# Stepwise substitutions in a minibinder against a Vibrionales N-acetyltransferase

The target is [ribosomal protein uS5]-alanine N-acetyltransferase from Vibrionales.

Target sequence: MLSKPLPCIVTKRTRIEILPASDANLMCAFYAENKAHLAPWSPLCDADYYTENYWRNELESALNEYREGTNFKFVALNHDHTKIVGVVNFTGVIRGVFNACFLGYAIDDNHQQKGLMTEMLTAVIAHMFEEEGLHRIMANYMPANIASERVLTKLNFEHEGYARDYLKIAGKWEDHVLTALINDNA

Starting binder: MDEEKKIFMILRYFGKLEEIRKIVKERGISREELRKILRSILMSRPGFSDKNIDEYVDHLLSQ

In silico complex, binder last:
Amino acid sequence: MLSKPLPCIVTKRTRIEILPASDANLMCAFYAENKAHLAPWSPLCDADYYTENYWRNELESALNEYREGTNFKFVALNHDHTKIVGVVNFTGVIRGVFNACFLGYAIDDNHQQKGLMTEMLTAVIAHMFEEEGLHRIMANYMPANIASERVLTKLNFEHEGYARDYLKIAGKWEDHVLTALINDNA
Amino acid sequence: MDEEKKIFMILRYFGKLEEIRKIVKERGISREELRKILRSILMSRPGFSDKNIDEYVDHLLSQ
């Protein structure tokens, strides 16, 4: 069976792709540059997380997962293909009667507050609904993460619940607000 | 079987930690199965690695 073609989702300011392992240096640079900005919302990680070898392996896995339809880990680049401006991950993709997934994302510190995350999410969510046929996307955020709350509200995610001690973030068990977006065009 | 376990775990994943532990025991969900389910869900969050998943699994399975 022929391999599923790789996506190229173009927005006003970005090109969104399944990043090849040969570009592991760009991913490594993104996380190194944004370490402080992302730390309050991220689990504690080892030094390995900031190496090209780690990202080469992760990007190889992400391509395989994309082809299998089990995870969709998108990377948004500037149009020059010199810098990652954000990442958008759809995981826990379960078909059939569930037909849903989980969404996580991060944006480059220098691109905050400019509508870029909304621009990127609008495009990739449309891809997941229209091309991948999902019915429901879930996104969960820490109550203190006002930027995420703002983005998800703008995209019409609806509150579904509250999970206490949902994840250990920055060394501490943190509550999360539970939200979802339903595909109205089914 | 695997789909039922995944759906059930996703449903209970939003509950309290002890409720997830109870379901894991009642359904006989192996460490490997639990790891795969949690990895599938949690790796959407930028910053998560396999080490974080293993720590979460160990936390869930500890007494």
């Amino acid at each position: 069976m022929l391999s599923k073609p790789l996506p190229c989702i173009v927005t006003k300011r970005t090109r969104i792709e399944i990043l090849p392992a040969s570009d592991a240096n760009l991913m490594c640079a993104f996380y190194a540059e944004n370490k402080a900005h992302l730390a309050p919302w991220s689990p504690l990680c080892d030094a390995d997380y900031y190496t090209e070898n780690y990202w080469r392996n992760e990007l190889e896995s992400a391509l395989n997962e994309y082809r299998e339809g089990t995870n969709f880990k998108f990377v948004a680049l500037n149009h020059d293909h010199t810098k990652i401006v954000g990442v958008v991950n759809f995981t826990g993709v379960i078909r059939g009667v569930f037909n849903a997934c989980f969404l996580g994302y991060a944006i480059d510190d220098n691109h905050q507050q400019k509508g870029l995350m909304t621009e990127m999410l609008t495009a990739v969510i449309a891809h997941m609904f229209e091309e991948e046929g999902l019915h429901r996307i879930m996104a969960n955020y820490m109550p203190a993460n006002i930027a995420s709350e703002r983005v998800l509200t703008k995209l019409n995610f609806e509150h579904e619940g509250y999970a206490r001690d949902y994840l250990k973030i920055a060394g501490k068990w943190e509550d999360h607000v539970l939200t979802a977006l339903i595909n109205d065009n089914a | 079987m695997d789909e039922e376990k995944k759906i059930f775990m996703i449903l209970r994943y939003f509950g309290k930690l002890e409720e997830i532990r109870k379901i894991v025991k009642e359904r006989g969900i192996s460490r490997e199965e639990l790891r795969k389910i949690l990895r599938s869900i949690l790796m959407s969050r930028p910053g998560f690695s396999d080490k974080n998943i293993d720590e979460y699994v160990d936390h869930l399975l500890s007494q």

All structures and outcomes here are computed predictions, not measurements.

## Step 1: S44A, R45Q, N52D, Y56F

Following S to A at position 44, R to Q at 45, N to D at 52 and Y to F at 56, the target is predicted to be bound worse than by the template, the best design so far. In the template, S44 hydrogen-bonds through its backbone to target N89 and T91, and R45 bonds to target H176 and the W41 backbone. Binder N52 bonds to the target's L44 backbone, and Y56 rests on target W173. The variant cannot be placed reliably, so the cause is unclear. The template stays.

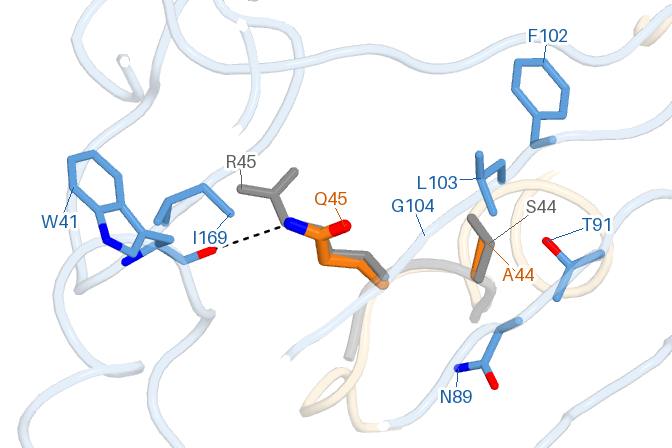
S44A and R45Q near target W41, N89 and T91, with old side chains gray, new ones orange and target residues blue. Throughout, dashed lines are the polar contacts of just the one model drawn; some don't hold up in repeat predictions, and the text doesn't count them.

## Step 2: I41V, R45F

After I to V at position 41 and R to F at 45, predicted binding is worse than the template's. Valine is shorter than the isoleucine lying against target F102, and phenylalanine cannot make arginine's side-chain hydrogen bonds. Either could matter, but no dependable structure emerges. Neither is kept.

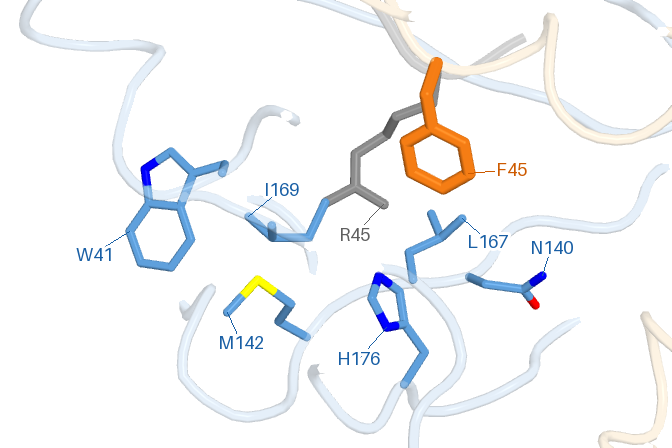
R45F near target W41, L167 and H176.

## Step 3: E4L, S44G

Judged against the template, E to L at position 4 with S to G at 44 confers essentially no change in predicted binding. Neither residue at position 4 steadily touches the target. G44 gives up serine's packing but retains the backbone bonds to target N89 and T91, suggesting that the main chain matters most here. The template is unchanged.

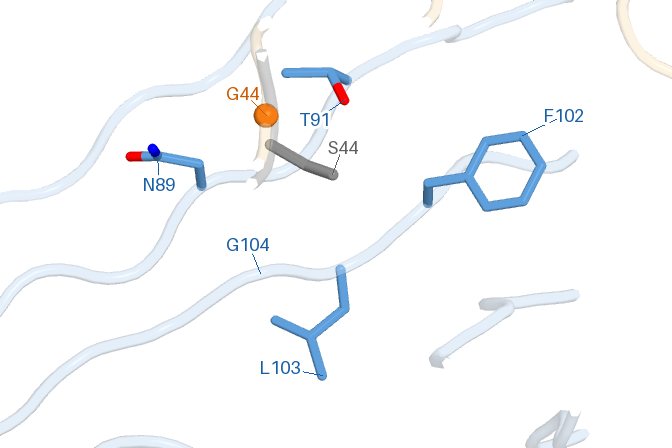
S44G beside target N89, T91 and F102.

## Step 4: F8M, M43S

As a result of F to M at position 8 and M to S at 43, predicted affinity is gained. M8 grazes target V97, where F8 had no steady partner. Like the methionine before it, S43 only brushes target K73, N89 and T91. A small polar residue may suit these polar neighbours, but such faint contacts do not explain the gain. This becomes the template.

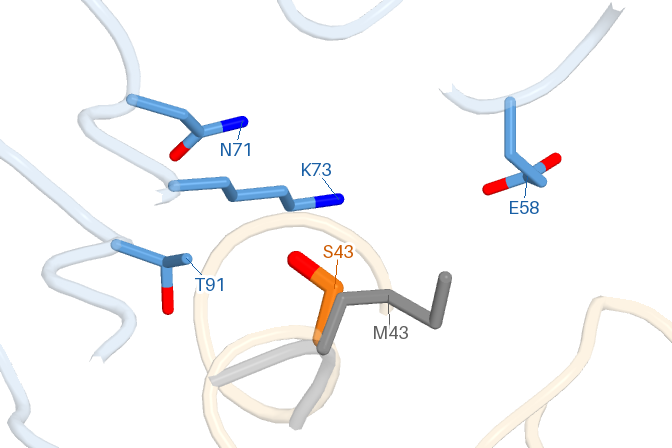
M43S near target N71, K73 and T91.

## Step 5: L11M, N for S40

Following L to M at position 11 and S to N at 40, the target is expected to be bound better than by the template. Flexible M11 keeps leucine's hydrophobic contacts with target I94, F98 and F102 and also reaches G92. N40 gives up a bond between its backbone and that of target G92, but its amide reaches target N71. Either substitution could be responsible, and both are carried forward.

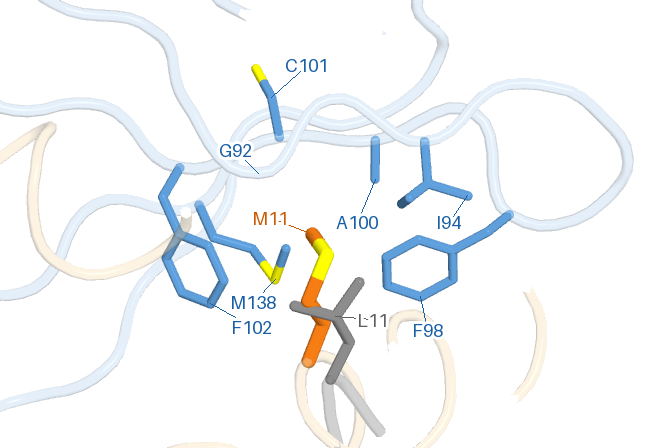
L11M among target G92, I94, F98 and F102.

## Step 6: M8R, R45E

After M to R at position 8 and R to E at 45, modelled binding is far worse than the template's. The first puts a charge where methionine lay against hydrophobic target V97 and F98. The second reverses the charge of the residue bonded to target W41 and H176. Both are plausible causes, though the variant's placement is too uncertain to tell. Both are discarded.

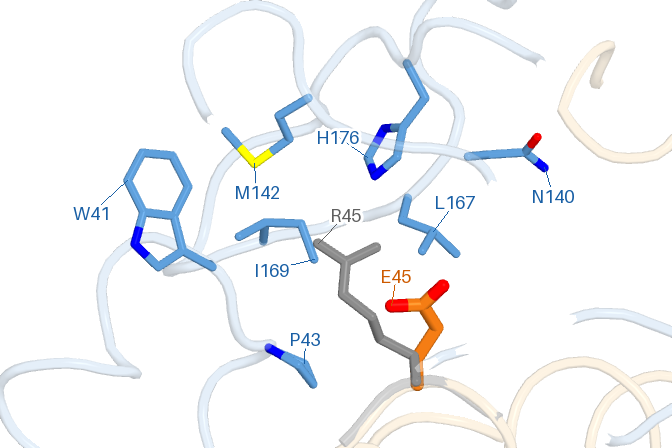
R45E near target W41, L167 and H176.

## Step 7: K5E, G15P, L17F, F48M

Judged against the template, K to E at position 5, G to P at 15, L to F at 17 and F to M at 48 together confer improved predicted binding. Position 5 still lacks a steady partner, and M48 touches target P43 and L167 as phenylalanine did. Positions 15 and 17 previously only skimmed the target. Now P15 rests on target Y166 and F17 on target W173, while binder R39 forms salt bridges with target E58 and E65. The added ring packing may help, though its share is unknown. All four enter the template.

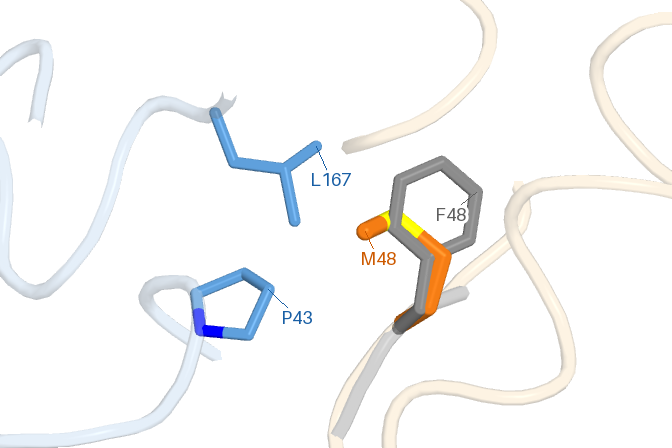
F48M beside target P43 and L167.

## Step 8: M8F, R12Q

As a result of M to F at position 8 and R to Q at 12, predicted affinity is neither gained nor lost. F8 keeps methionine's contacts with target I94 and F98 but loses V97, and position 12 has no steady contact either way. Restoring phenylalanine at no apparent cost hints that S43 mattered more in step 4, without proving it. The template stands.

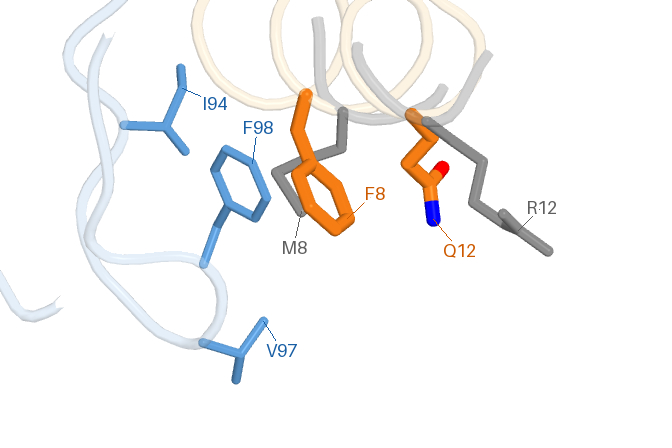
M8F and R12Q with target I94, V97 and F98.

## Step 9: M11F, Y56V

Following M to F at position 11 and Y to V at 56, the target is predicted to be bound about as well as by the template. F11 meets the same target residues as methionine: I94, F98 and F102. The smaller V56 holds on to target W173 but loses L167. Both sites may accept various hydrophobic shapes, or the effects may cancel. Neither is adopted.

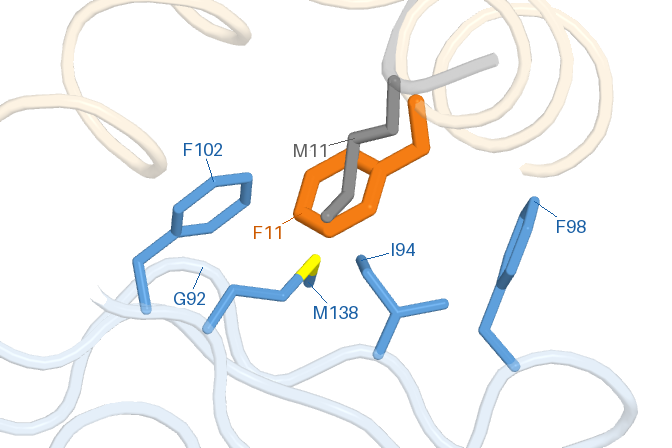
M11F against target I94, F98 and F102.

## Step 10: F14A, R45I

After F to A at position 14 and R to I at 45, computed binding is far worse than the template's. F14 lay against target F102 and Y166, whereas alanine hardly reaches Y166. I45 touches target P43 and L167 but cannot hydrogen-bond to W41 or H176. Lost aromatic packing and lost polar anchoring may both contribute. The template is retained.

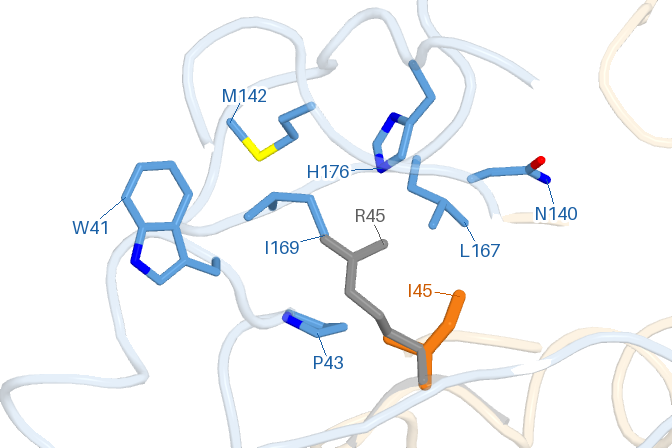
R45I among target W41, P43, L167 and H176.

## Step 11: R45Y, K51R

Judged against the template, R to Y at position 45 with K to R at 51 confers diminished predicted binding. R51 forms a salt bridge with target D46, which lysine only grazed. Y45 packs against target L167 and I169 and still bonds to H176, but the bond to the W41 backbone is gone. That bond may need arginine's long reach and hydrogen-bond donors, although binder R39 also loses its salt bridge to target E65. The pair is dropped.

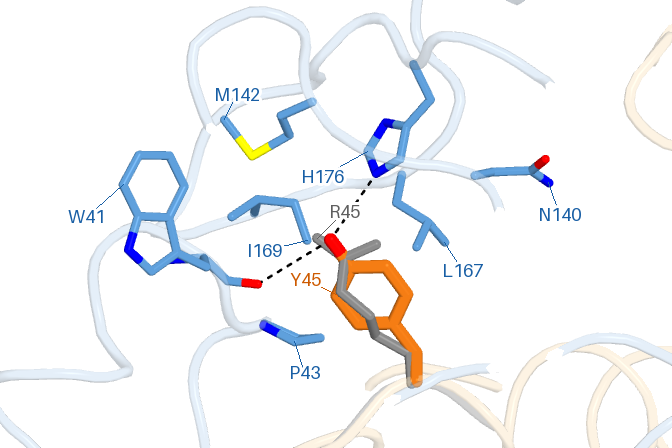
R45Y near target W41, L167, I169 and H176.

## Step 12: S49T

As a result of S to T at position 49, predicted affinity is gained. Serine only skims target Y49 and Y54, while threonine settles against Y49. This substitution comes alone, so the gain is its own, probably because the extra methyl group meets the aromatic ring. It comes despite binder R39 and N40 losing their links to target E58 and N71, respectively. T49 joins the template.

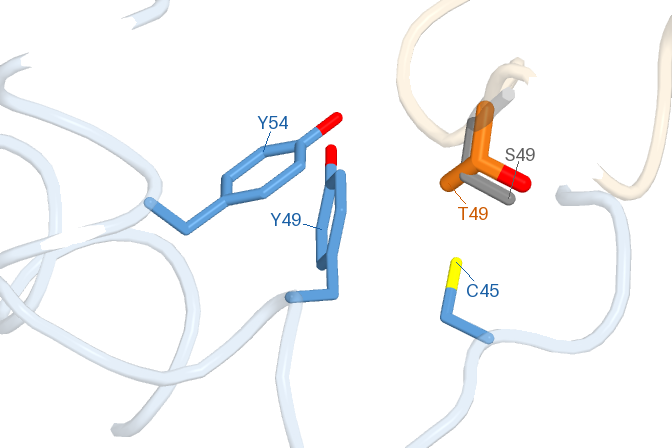
S49T beside target C45, Y49 and Y54.

## Step 13: E4M, H59F

Following E to M at position 4 and H to F at 59, the target is expected to be bound better than by the template. M4 reaches target I94, where glutamate had no steady contact. F59 replaces histidine with a less polar ring against target W173. Both offer nonpolar surface to hydrophobic partners, which may outweigh packing lost at binder M11 and F14. Both are carried forward.

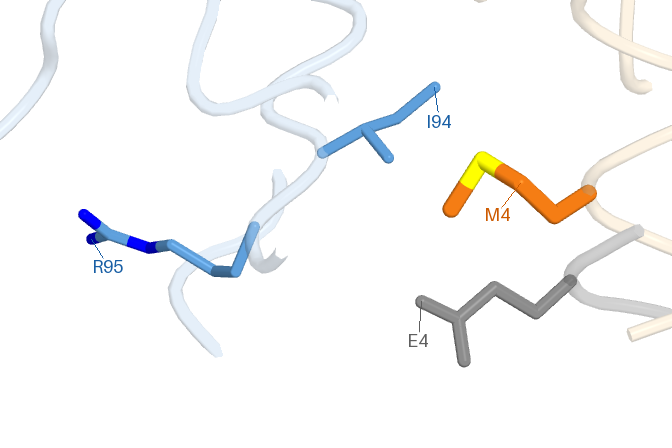
E4M near target I94 and R95.

## Step 14: M8Y

After M to Y at position 8, predicted binding is worse than the template's. Methionine by now only brushes target F98, while tyrosine packs against it, so the contacts do not explain the loss. Since phenylalanine was tolerated in an earlier template, the hydroxyl may be a poor match for this hydrophobic patch. M8 stays.

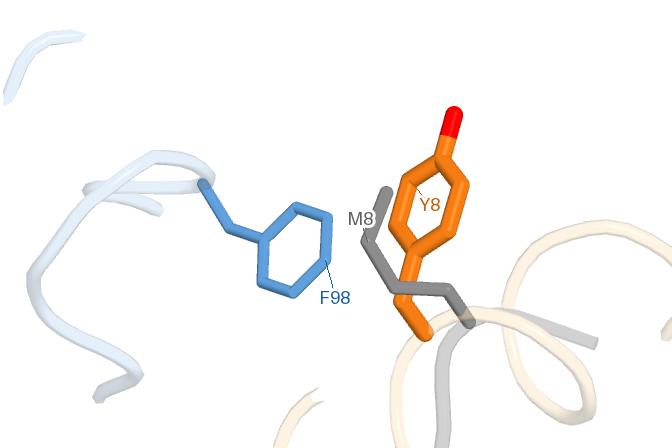
M8Y beside target F98.

## Step 15: N40S, M48F

Judged against the template, N to S at position 40 with M to F at 48 confers greatly diminished predicted binding. Both restore starting residues. S40 regains its backbone bond with target G92 but loses asparagine's packing there. F48 keeps target L167 but loses P43, and binder R45 no longer packs against target H176. The rigid ring may now fit this loop less well than methionine, but the two effects cannot be separated. Neither is kept.

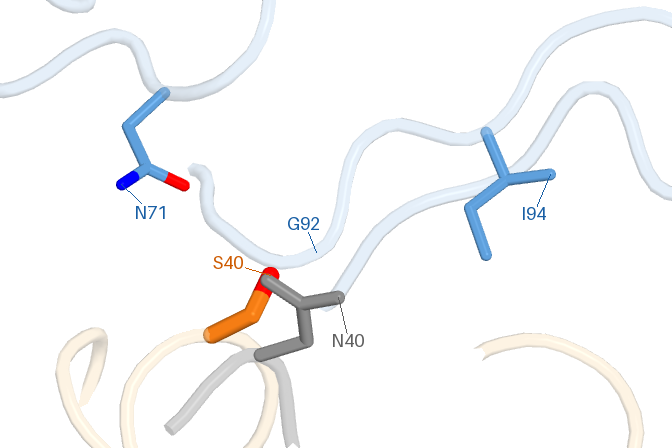
N40S near target N71, G92 and I94.

## The resulting design

The best design overall comes from step 13. It carries E4M, K5E, F8M, L11M, G15P, L17F, S40N, M43S, F48M, S49T and H59F, and is predicted to bind far better than the starting binder, with a confidently modelled interface.

Final binder: MDEMEKIMMIMRYFPKFEEIRKIVKERGISREELRKILRNILSSRPGMTDKNIDEYVDFLLSQ

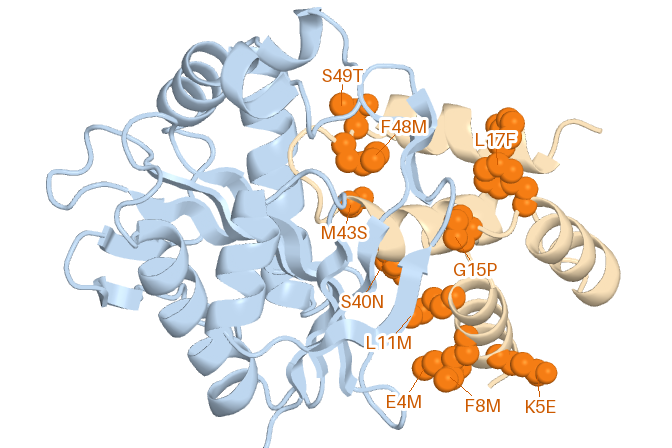
The whole final complex, with the target pale blue, the binder pale orange and side chains that differ from the start as orange spheres.

## What this target wants

The predictions favor a binder anchored by residues 40 to 49. Its N40 and S44 backbones bond to target T91, and P46 nestles among target Y31, V87 and Y105. Position 44 appears to accept serine or glycine. Arginine is favored at 45, bridging target W41 and H176: every variant replacing it fares worse, though each also carries other substitutions. Threonine at 49 is the one individually demonstrated predicted gain.

Around this anchor, the models favor hydrophobic side chains: M4, I7 and M11 against target I94, F98 and F102; F14 and P15 against target Y166; and F17, Y56 and F59 against target W173. They also favor flexible M48 together with N40.

The predictions argue against tyrosine at 8 and against restoring S40 and F48 together. Less certainly, they disfavor a charge at 8 or a small residue at 14. An added contact or salt bridge does not by itself ensure better predicted binding.